Side-chain replacements in an antibody Fv modelled against PatD

The starting design was an antibody Fv that sat on a largely helical face of PatD, the cyanobacterial heterocyst frequency control protein. All structures and binding effects described here were computed, and none was measured.

Target sequence: MLPKSHFPLLSDWLNLLVEFQKIFTSNSDDIDQIFSQWRKIQNYLQTEIMTFEENNIDISAFPQWQSWQRETHRYWKLINTELLFWKSSVSPSTKQKRKESVLQHLQGMIQLTIKNQ

Starting design: VH: EVQLQESGPSLVKPSQTLSLTCSVTGDSVTSGYRSWIRKFPGNKLEYMGYISSGGPTTYHPSLKSRISITRDTSKNQYYLQLNSVTTEDTATYYCARGYGEYWGQGTSVTVSS VL: DIVLTQSPATLSVTPGDSVSLSCRASQSAKGGIHWYQQKSHESPRLLIKYADERVSGIPSRFSGSGSGTDFTLSINSVETEDFGMYFCQQLFKSPFTFGGGTKLEIK

Here is the predicted structure of the unmutated complex.
């Protein structure tokens, strides 16, 4: 569990992920909206999570923060790859399977965030 | 010593855009999060949103369609733009560091025809 | 949204009294509560971070406690300079809502 000073960052990150889940689940034909939200997630990860400075963290919690950063980034990479495969899929059955894989990994990243609140 | 100072109009007409400036001294505008908070008549406070040190913004969901927070690092300032205001936007507006660690003096804004 | 309910709305005391101000959350905010003081014609001042961490420069007569849904700001031996409004804010779940405030006034 990360320190209390991370509560606002984790809450904002979770909201970005849940909003993407909502969009992707209910409106999978709107490619522009889906990738617009995914770019917001990518930007937040790169600028706020992966570059979060040590002086904003209790030093005793820094290894836990780094572990969370790495695991979160790994999920992002997995989902990003699956999302691109989903986008390029032509067969309806393949596209649905890829959508389900994206949602599964997304749920994993959401739970990772909740677990660290 | 870090200081935050709001500036902008005290009166705005309904349907117009409210534009406020926060001037930061004693600290860089890119150091930490930079937020806007408002206090309505009746002592109700609302955290409007922020611009983070890296540049991403996060907004209160009820304002998301009409709020913009930006910054100018060369002037060491950041800004609130609130579109399509109504009388319900009448409030004292504060700029603040973080989620309320330091507050400006506040600027009273009335929305009235 | 997490709704914060502060009680009492007004607290009338004599300098030297010790008081407790309540902030109750509609769902767990864990330890993500800040406490602010706002005196007449002044900007809010942060007193307590994350339920129990007093900000540097805040007198030791101020303390915070609580976790989950029930949080308390305590003032030991109220001084005349302490009268004013007190607000809690939760920073656990966006949007980061405020309580309605408690007015601390002289009896």
């Amino acid at each position: 569990m990360l320190p209390k000073s991370h509560f606002p960052l984790l809450s904002d990150w979770l909201n970005l992920l849940v909003e993407f889940q909502k969009i992707f689940t209910s409106n999978s034909d709107d490619i522009d909206q889906i990738f617009s939200q995914w770019r917001k997630i990518q930007n937040y990860l790169q600028t706020e999570i992966m570059t979060f400075e040590e002086n904003n963290i209790d030093i005793s919690a820094f290894p836990q923060w780094q572990s969370w950063q790495r695991e979160t980034h790994r999920y992002w990479k997995l989902i990003n790859t699956e999302l691109l495969f989903w986008k390029s899929s032509v067969s309806p059955s393949t596209k649905q399977k890829r959508k389900e894989s994206v949602l599964q990994h997304l749920q994993g990243m959401i739970q990772l965030t909740i677990k660290n609140q | 010593e870090v200081q935050l100072q709001e500036s902008g109009p005290s009166l705005v007409k309904p349907s117009q855009t409210l534009s406020l400036t926060c001037s930061v001294t004693g600290d860089s505008v890119t150091s930490g999060y930079r937020s806007w908070i408002r206090k309505f008549p009746g002592n109700k406070l609302e955290y409007m949103g922020y611009i983070s040190s890296g540049g991403p913004t996060t907004y209160h969901p009820s304002l998301k369609s009409r709020i913009s927070i930006t910054r100018d690092t060369s002037k060491n300032q950041y800004y609130l733009q609130l579109n399509s205001v109504t009388t319900e936007d009448t409030a004292t507006y504060y700029c603040a560091r973080g989620y309320g660690e330091y507050w400006g003096q506040g600027t009273s804004v009335t929305v009235s025809s | 949204d997490i709704v914060l309910t502060q009680s009492p709305a007004t607290l009338s005391v004599t300098p030297g009294d010790s008081v407790s101000l309540s902030c109750r959350a509609s769902q767990s905010a864990k330890g993500g509560i800040h406490w602010y003081q706002q005196k007449s014609h002044e900007s809010p001042r942060l007193l307590i971070k994350y339920a129990d961490e007093r900000v540097s420069g805040i007198p030791s007569r101020f303390s915070g406690s609580g976790s989950g849904t029930d949080f308390t700001l305590s003032i030991n031996s109220v001084e005349t300079e302490d009268f004013g409004m007190y607000f809690c804010q939760q920073l656990f779940k966006s949007p980061f809502t405020f309580g309605g405030g408690t007015k601390l006034e002289i009896k």

Residues are numbered sequentially along each chain, not by an antibody scheme. Binder residues are marked VH or VL, and unmarked residues belong to the target.

The light chain covered the target's N-terminal stretch. VL Y50 lay against K4 and S5, and VL D52 formed a salt bridge with K4. VL K30 and VL F92 packed on F7 and the terminal Q117, while the backbone of VL S94 hydrogen-bonded to S11. P8 was surrounded by VL L91, VL F96 and VH Y99. The heavy chain's second binding loop, CDR-H2, reached from D12, met by VH Y50 and VH T58, across to N43, Y44, T47 and E48.

The first step, VL Y50→W, gave a design expected to be a stronger binder, and it became the running best. Like the tyrosine, the tryptophan made a backbone hydrogen bond to K4 and packed on K4 and S5, but it also reached P8. Proline rings stack well against aromatic faces, so the larger indole probably covered this patch more fully, although VL F96 lost its contact with D12.

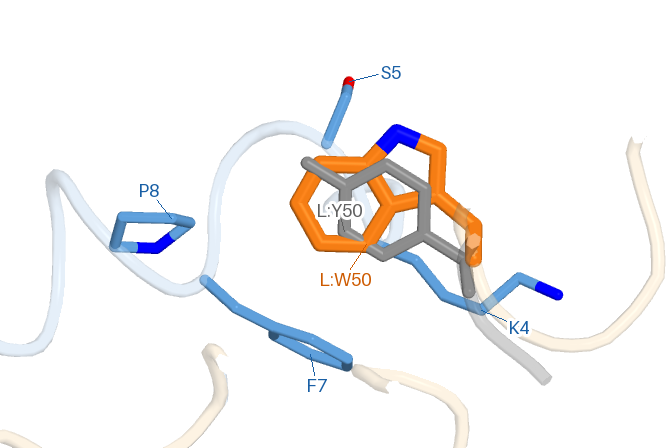
VL Y50→W beside target K4, S5, F7 and P8, with the old side chain gray, the new one orange and target residues blue. Throughout, dashed lines are the polar contacts of just the one model drawn; the description keeps to bonds found in a majority of the models.

With VH Y50→F, the second step was expected to yield a weaker binder and was set aside. Phenylalanine still lay against D12 but had no hydroxyl to hydrogen-bond with it, and VH T58 also lost touch with D12. A carboxylate in an interface generally needs a donor, and removing one was the likely cost.

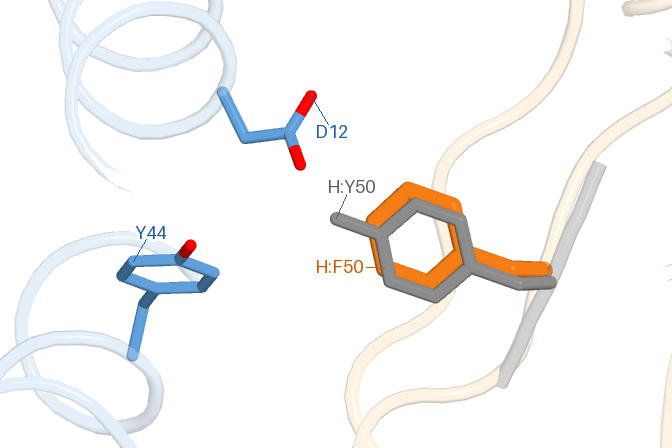
VH Y50→F with target D12 and Y44.

The third step paired VH G55→N with VL W50→Q. A weaker binder was expected, and neither replacement was kept. Glutamine preserved the contacts with K4 but gave up S5 and P8, while the asparagine found no steady partner where glycine had grazed E48. VH Y50 gained a hydrogen bond to Y44 and VL F96 returned to D12, evidently without compensating. The loss of aromatic surface was a plausible cause, though it was not tested alone here.

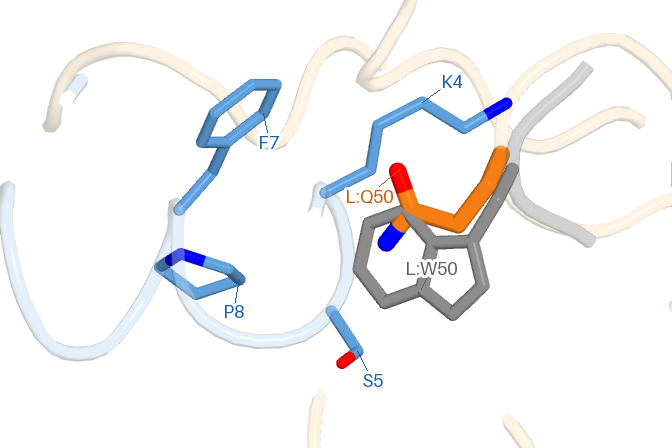
VL W50→Q with target K4, S5, F7 and P8.

In the fourth step, VH Y33→R, VL G32→H and VL F96→K together produced what was expected to be a far weaker binder, and were dropped. The variant could not be placed reliably on the target, so its contacts were unknown. VH Y33 and VL G32 had been peripheral, whereas VL F96 had packed on P8 and S11. A charged lysine may have suited that nonpolar site poorly, but any of the three could have contributed.

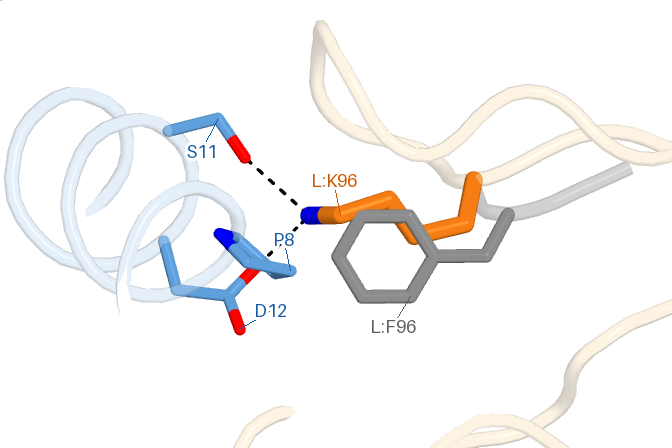
VL F96→K with target P8, S11 and D12.

The fifth step combined VH T58→P, VL L91→S and VL S94→R, and this variant was also discarded as a far weaker predicted binder. No dependable binding geometry emerged. The original residues had met D12, P8 and S11, respectively. Serine offers less nonpolar surface than leucine and proline constrains the backbone, but these effects could not be separated from that of the arginine.

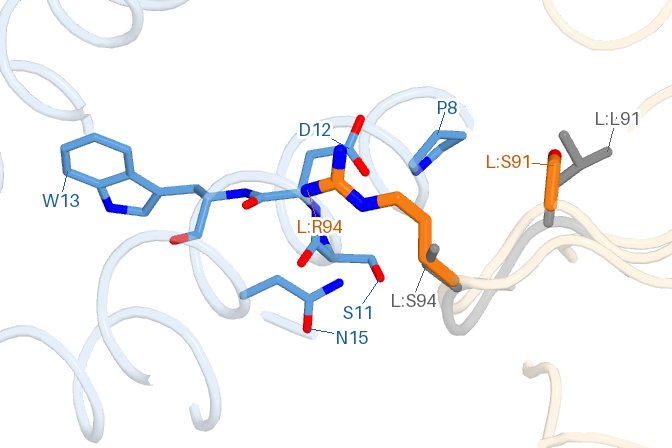
VL S94→R and VL L91→S, laid onto the earlier design's pose, with target P8, S11, D12, W13 and N15.

VL W50→D, the sixth step, was expected to make a far weaker binder and left the running best unchanged. The position of the Fv became uncertain after this single replacement. An aspartate might seem a natural partner for K4, but tryptophan had also covered S5 and P8. Taken with the tyrosine and glutamine variants, this suggested that the site favored broad aromatic packing over a complementary charge.

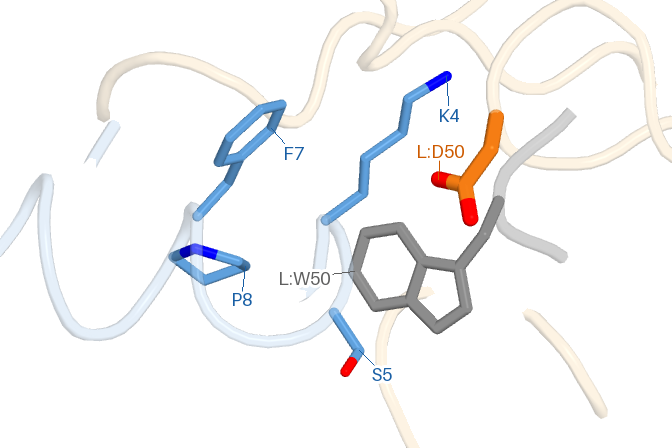
VL W50→D with target K4, S5, F7 and P8.

For the seventh step, VL F92→H with VL F96→R, the expectation was a far weaker binder, and the pair was not retained. The complex had no well-defined arrangement. One phenylalanine had rested on F7 and Q117, the other on P8 and S11, and making both sites more polar may have undermined the light chain's hydrophobic hold.

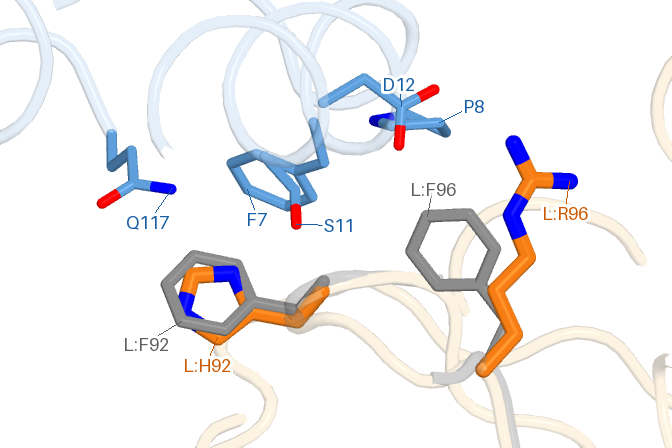
VL F92→H and VL F96→R, laid onto the earlier design's pose, with target F7, P8, S11, D12 and Q117.

The eighth step introduced VL G31→I and VL F96→L, and was set aside because a far weaker binder was expected. Again no reliable placement was found. Leucine kept VL position 96 nonpolar, so the ring's shape may have mattered. Alternatively, isoleucine may have crowded a loop where glycine had only brushed K4 and F7.

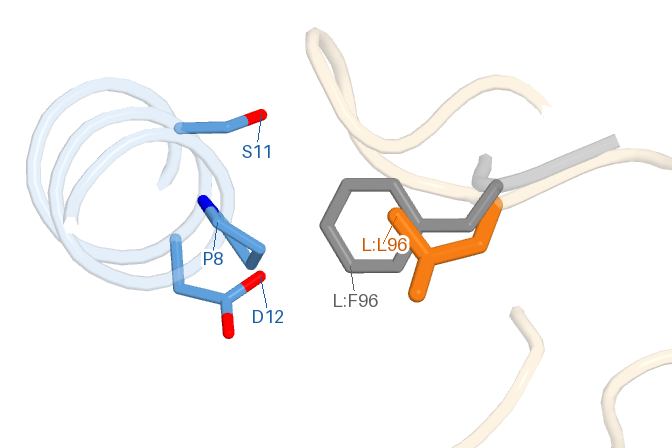
VL F96→L with target P8, S11 and D12.

In the ninth step, VH S53→T and VH G55→D left the expected binding about the same and were not carried forward. The threonine skimmed E48 as serine had, and the aspartate skimmed T47 where glycine had been near E48. Neither made a firm contact. A new hydrogen bond from VH Y33 to E48 and renewed packing of VL F96 on D12 brought no evident benefit.

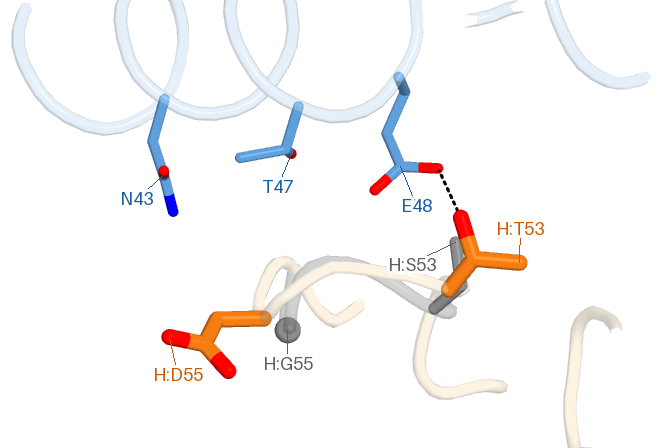
VH S53→T and VH G55→D with target N43, T47 and E48.

The tenth step, VH P56→F, was expected to give a stronger binder and became the running best. In the preceding design proline had packed only on Y44, whereas phenylalanine spread across L16, Y44 and E48. The ring probably helped by covering nonpolar surface that proline could not reach. Contacts around E48 shifted as well: VH Y33 gained a hydrogen bond to it, while VH S52 lost its packing and VH G54 its backbone bond.

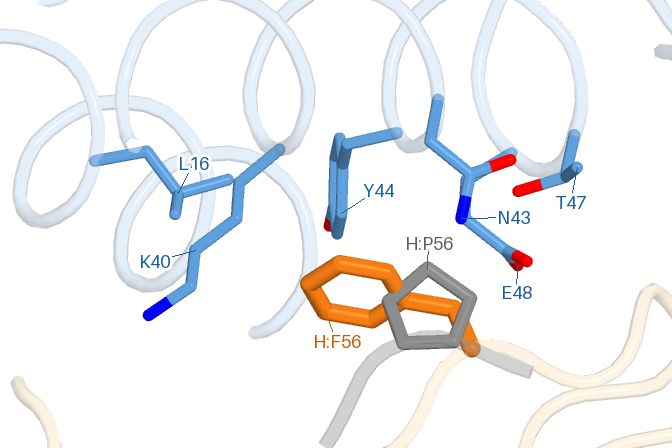
VH P56→F with target L16, K40, N43, Y44, T47 and E48.

VH Y33→S and VH S53→R made up the eleventh step. The design was expected to be a stronger binder, and both were carried forward. Serine gave up the tyrosine's hydrogen bond to E48. The arginine, at a position that had lacked a steady contact, bonded to T51 and to the backbone of T47 and E48, a role suited to a long side chain rich in donors. VH G54 recovered its bond to E48, and VH F56 and VH T58 gained contacts with D12. The share of each replacement remained unresolved.

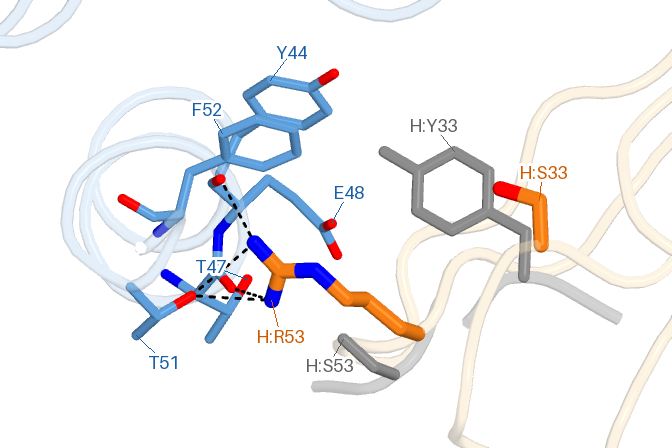
VH S53→R and VH Y33→S with target Y44, T47, E48, T51 and F52.

The twelfth step joined VH S52→Y, VH Y99→L and VL S94→D in a design expected to be a stronger binder, which became the running best. Where serine had hydrogen-bonded to E48, VH Y52 packed among L9, D12, Y44 and E48 and bonded to D12, Y44 and the backbone of P8. VH Y50 lost its own bond to D12, suggesting that the new tyrosine had taken over that role. VH G55 and VH F56 gained backbone bonds to E48, while VH R53 lost its bond to that residue's backbone. VH L99 preserved the packing on P8. VL D94 kept the backbone bond to S11 and packed on D12, at the price of bringing like charges together. The tyrosine was the likeliest source of the gain, but it was not tested alone.

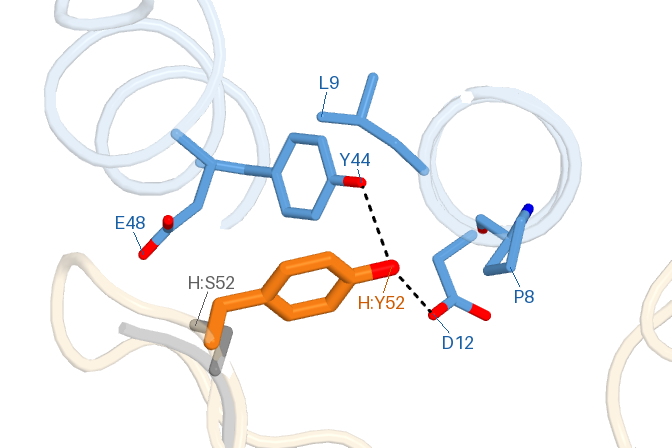
VH S52→Y with target P8, L9, D12, Y44 and E48.

A thirteenth step, comprising VH T58→R, VH L99→F and VL L91→H, was expected to yield a far weaker binder and was dropped. Its binding geometry was unresolved. Arginine could in principle have paired with D12, which threonine had touched, but both leucines against P8 were exchanged for rings at the same time. Crowding around P8 was one possible explanation.

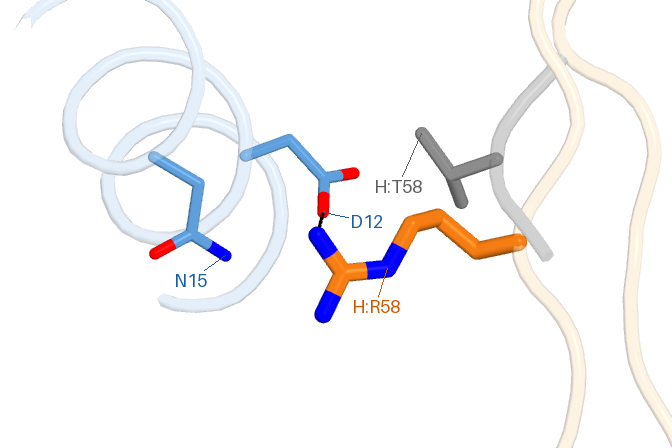
VH T58→R with target D12 and N15.

After VH R53→K and VH G54→N in the fourteenth step, a far weaker binder was expected, so the running best stood. No trustworthy complex was obtained. Arginine had bonded to T51, and the glycine backbone to E48. Lysine keeps the charge but offers fewer hydrogen bonds, and asparagine may have disturbed the turn, so either could have been responsible.

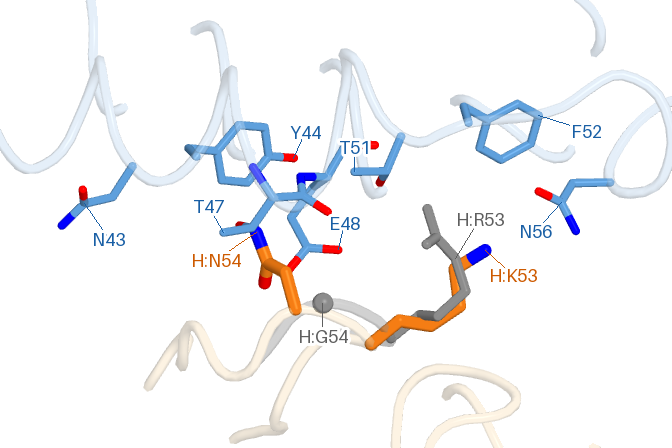
VH G54→N and VH R53→K, laid onto the earlier design's pose, with target N43, Y44, T47, E48, T51, F52 and N56.

The fifteenth step, VH R53→Y with VL F92→H, was likewise expected to give a far weaker binder and was not kept. The Fv had no convincing position on the target. The replacements removed the arginine that bonded to T51 and the phenyl ring on F7 and Q117. Each had also been changed in an earlier unfavorable variant, but never alone.

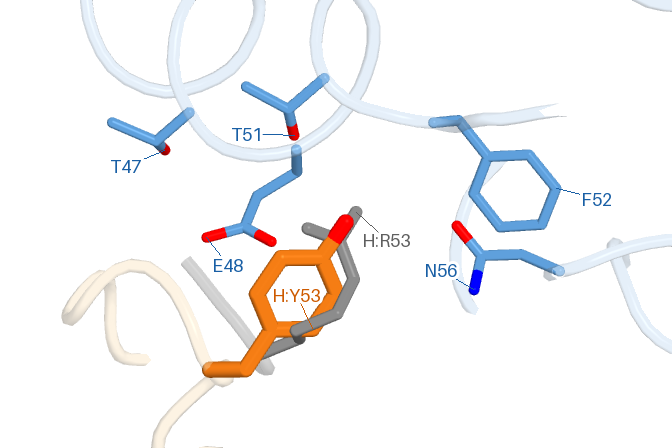
VH R53→Y, laid onto the earlier design's pose, with target T47, E48, T51, F52 and N56.

The best design overall came from the twelfth step and carried VH Y33→S, VH S52→Y, VH S53→R, VH P56→F, VH Y99→L, VL Y50→W and VL S94→D. It was expected to be a far stronger binder than the start, and its interface was predicted with confidence, although VL D94 lay near D12 and VH K64 near K40, both like-charge pairs.

Final design: VH: EVQLQESGPSLVKPSQTLSLTCSVTGDSVTSGSRSWIRKFPGNKLEYMGYIYRGGFTTYHPSLKSRISITRDTSKNQYYLQLNSVTTEDTATYYCARGLGEYWGQGTSVTVSS VL: DIVLTQSPATLSVTPGDSVSLSCRASQSAKGGIHWYQQKSHESPRLLIKWADERVSGIPSRFSGSGSGTDFTLSINSVETEDFGMYFCQQLFKDPFTFGGGTKLEIK

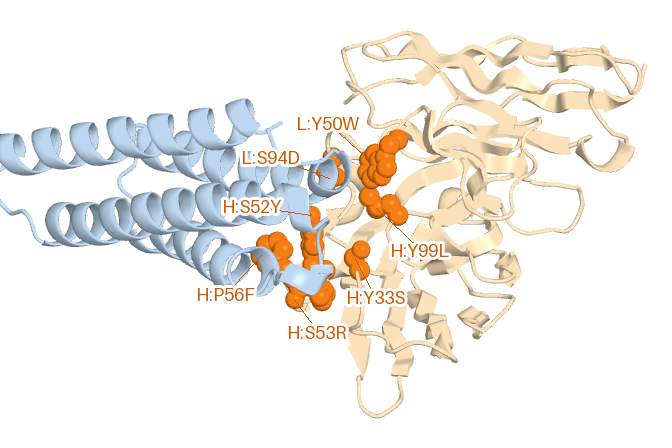
The whole final complex, with the target pale blue, the binder pale orange and side chains that differ from the start as orange spheres.

The predictions favored aromatic cover on two patches of PatD: tryptophan at VL 50 over K4, S5 and their neighbors, and phenylalanine at VH 56 over L16 and Y44. They also favored a tyrosine hydroxyl for D12, supplied first by VH Y50 and later by VH Y52. On evidence from combined replacements only, they supported arginine at VH 53 for T51, glycine at VH 54 beside E48, phenylalanine at VL 92 against F7, and a nonpolar surround for P8 from VL L91, VL F96 and VH L99. The changes to avoid were small polar or acidic residues at VL 50, leaving D12 without its tyrosine donor and, less certainly, polar or charged side chains around F7 and P8.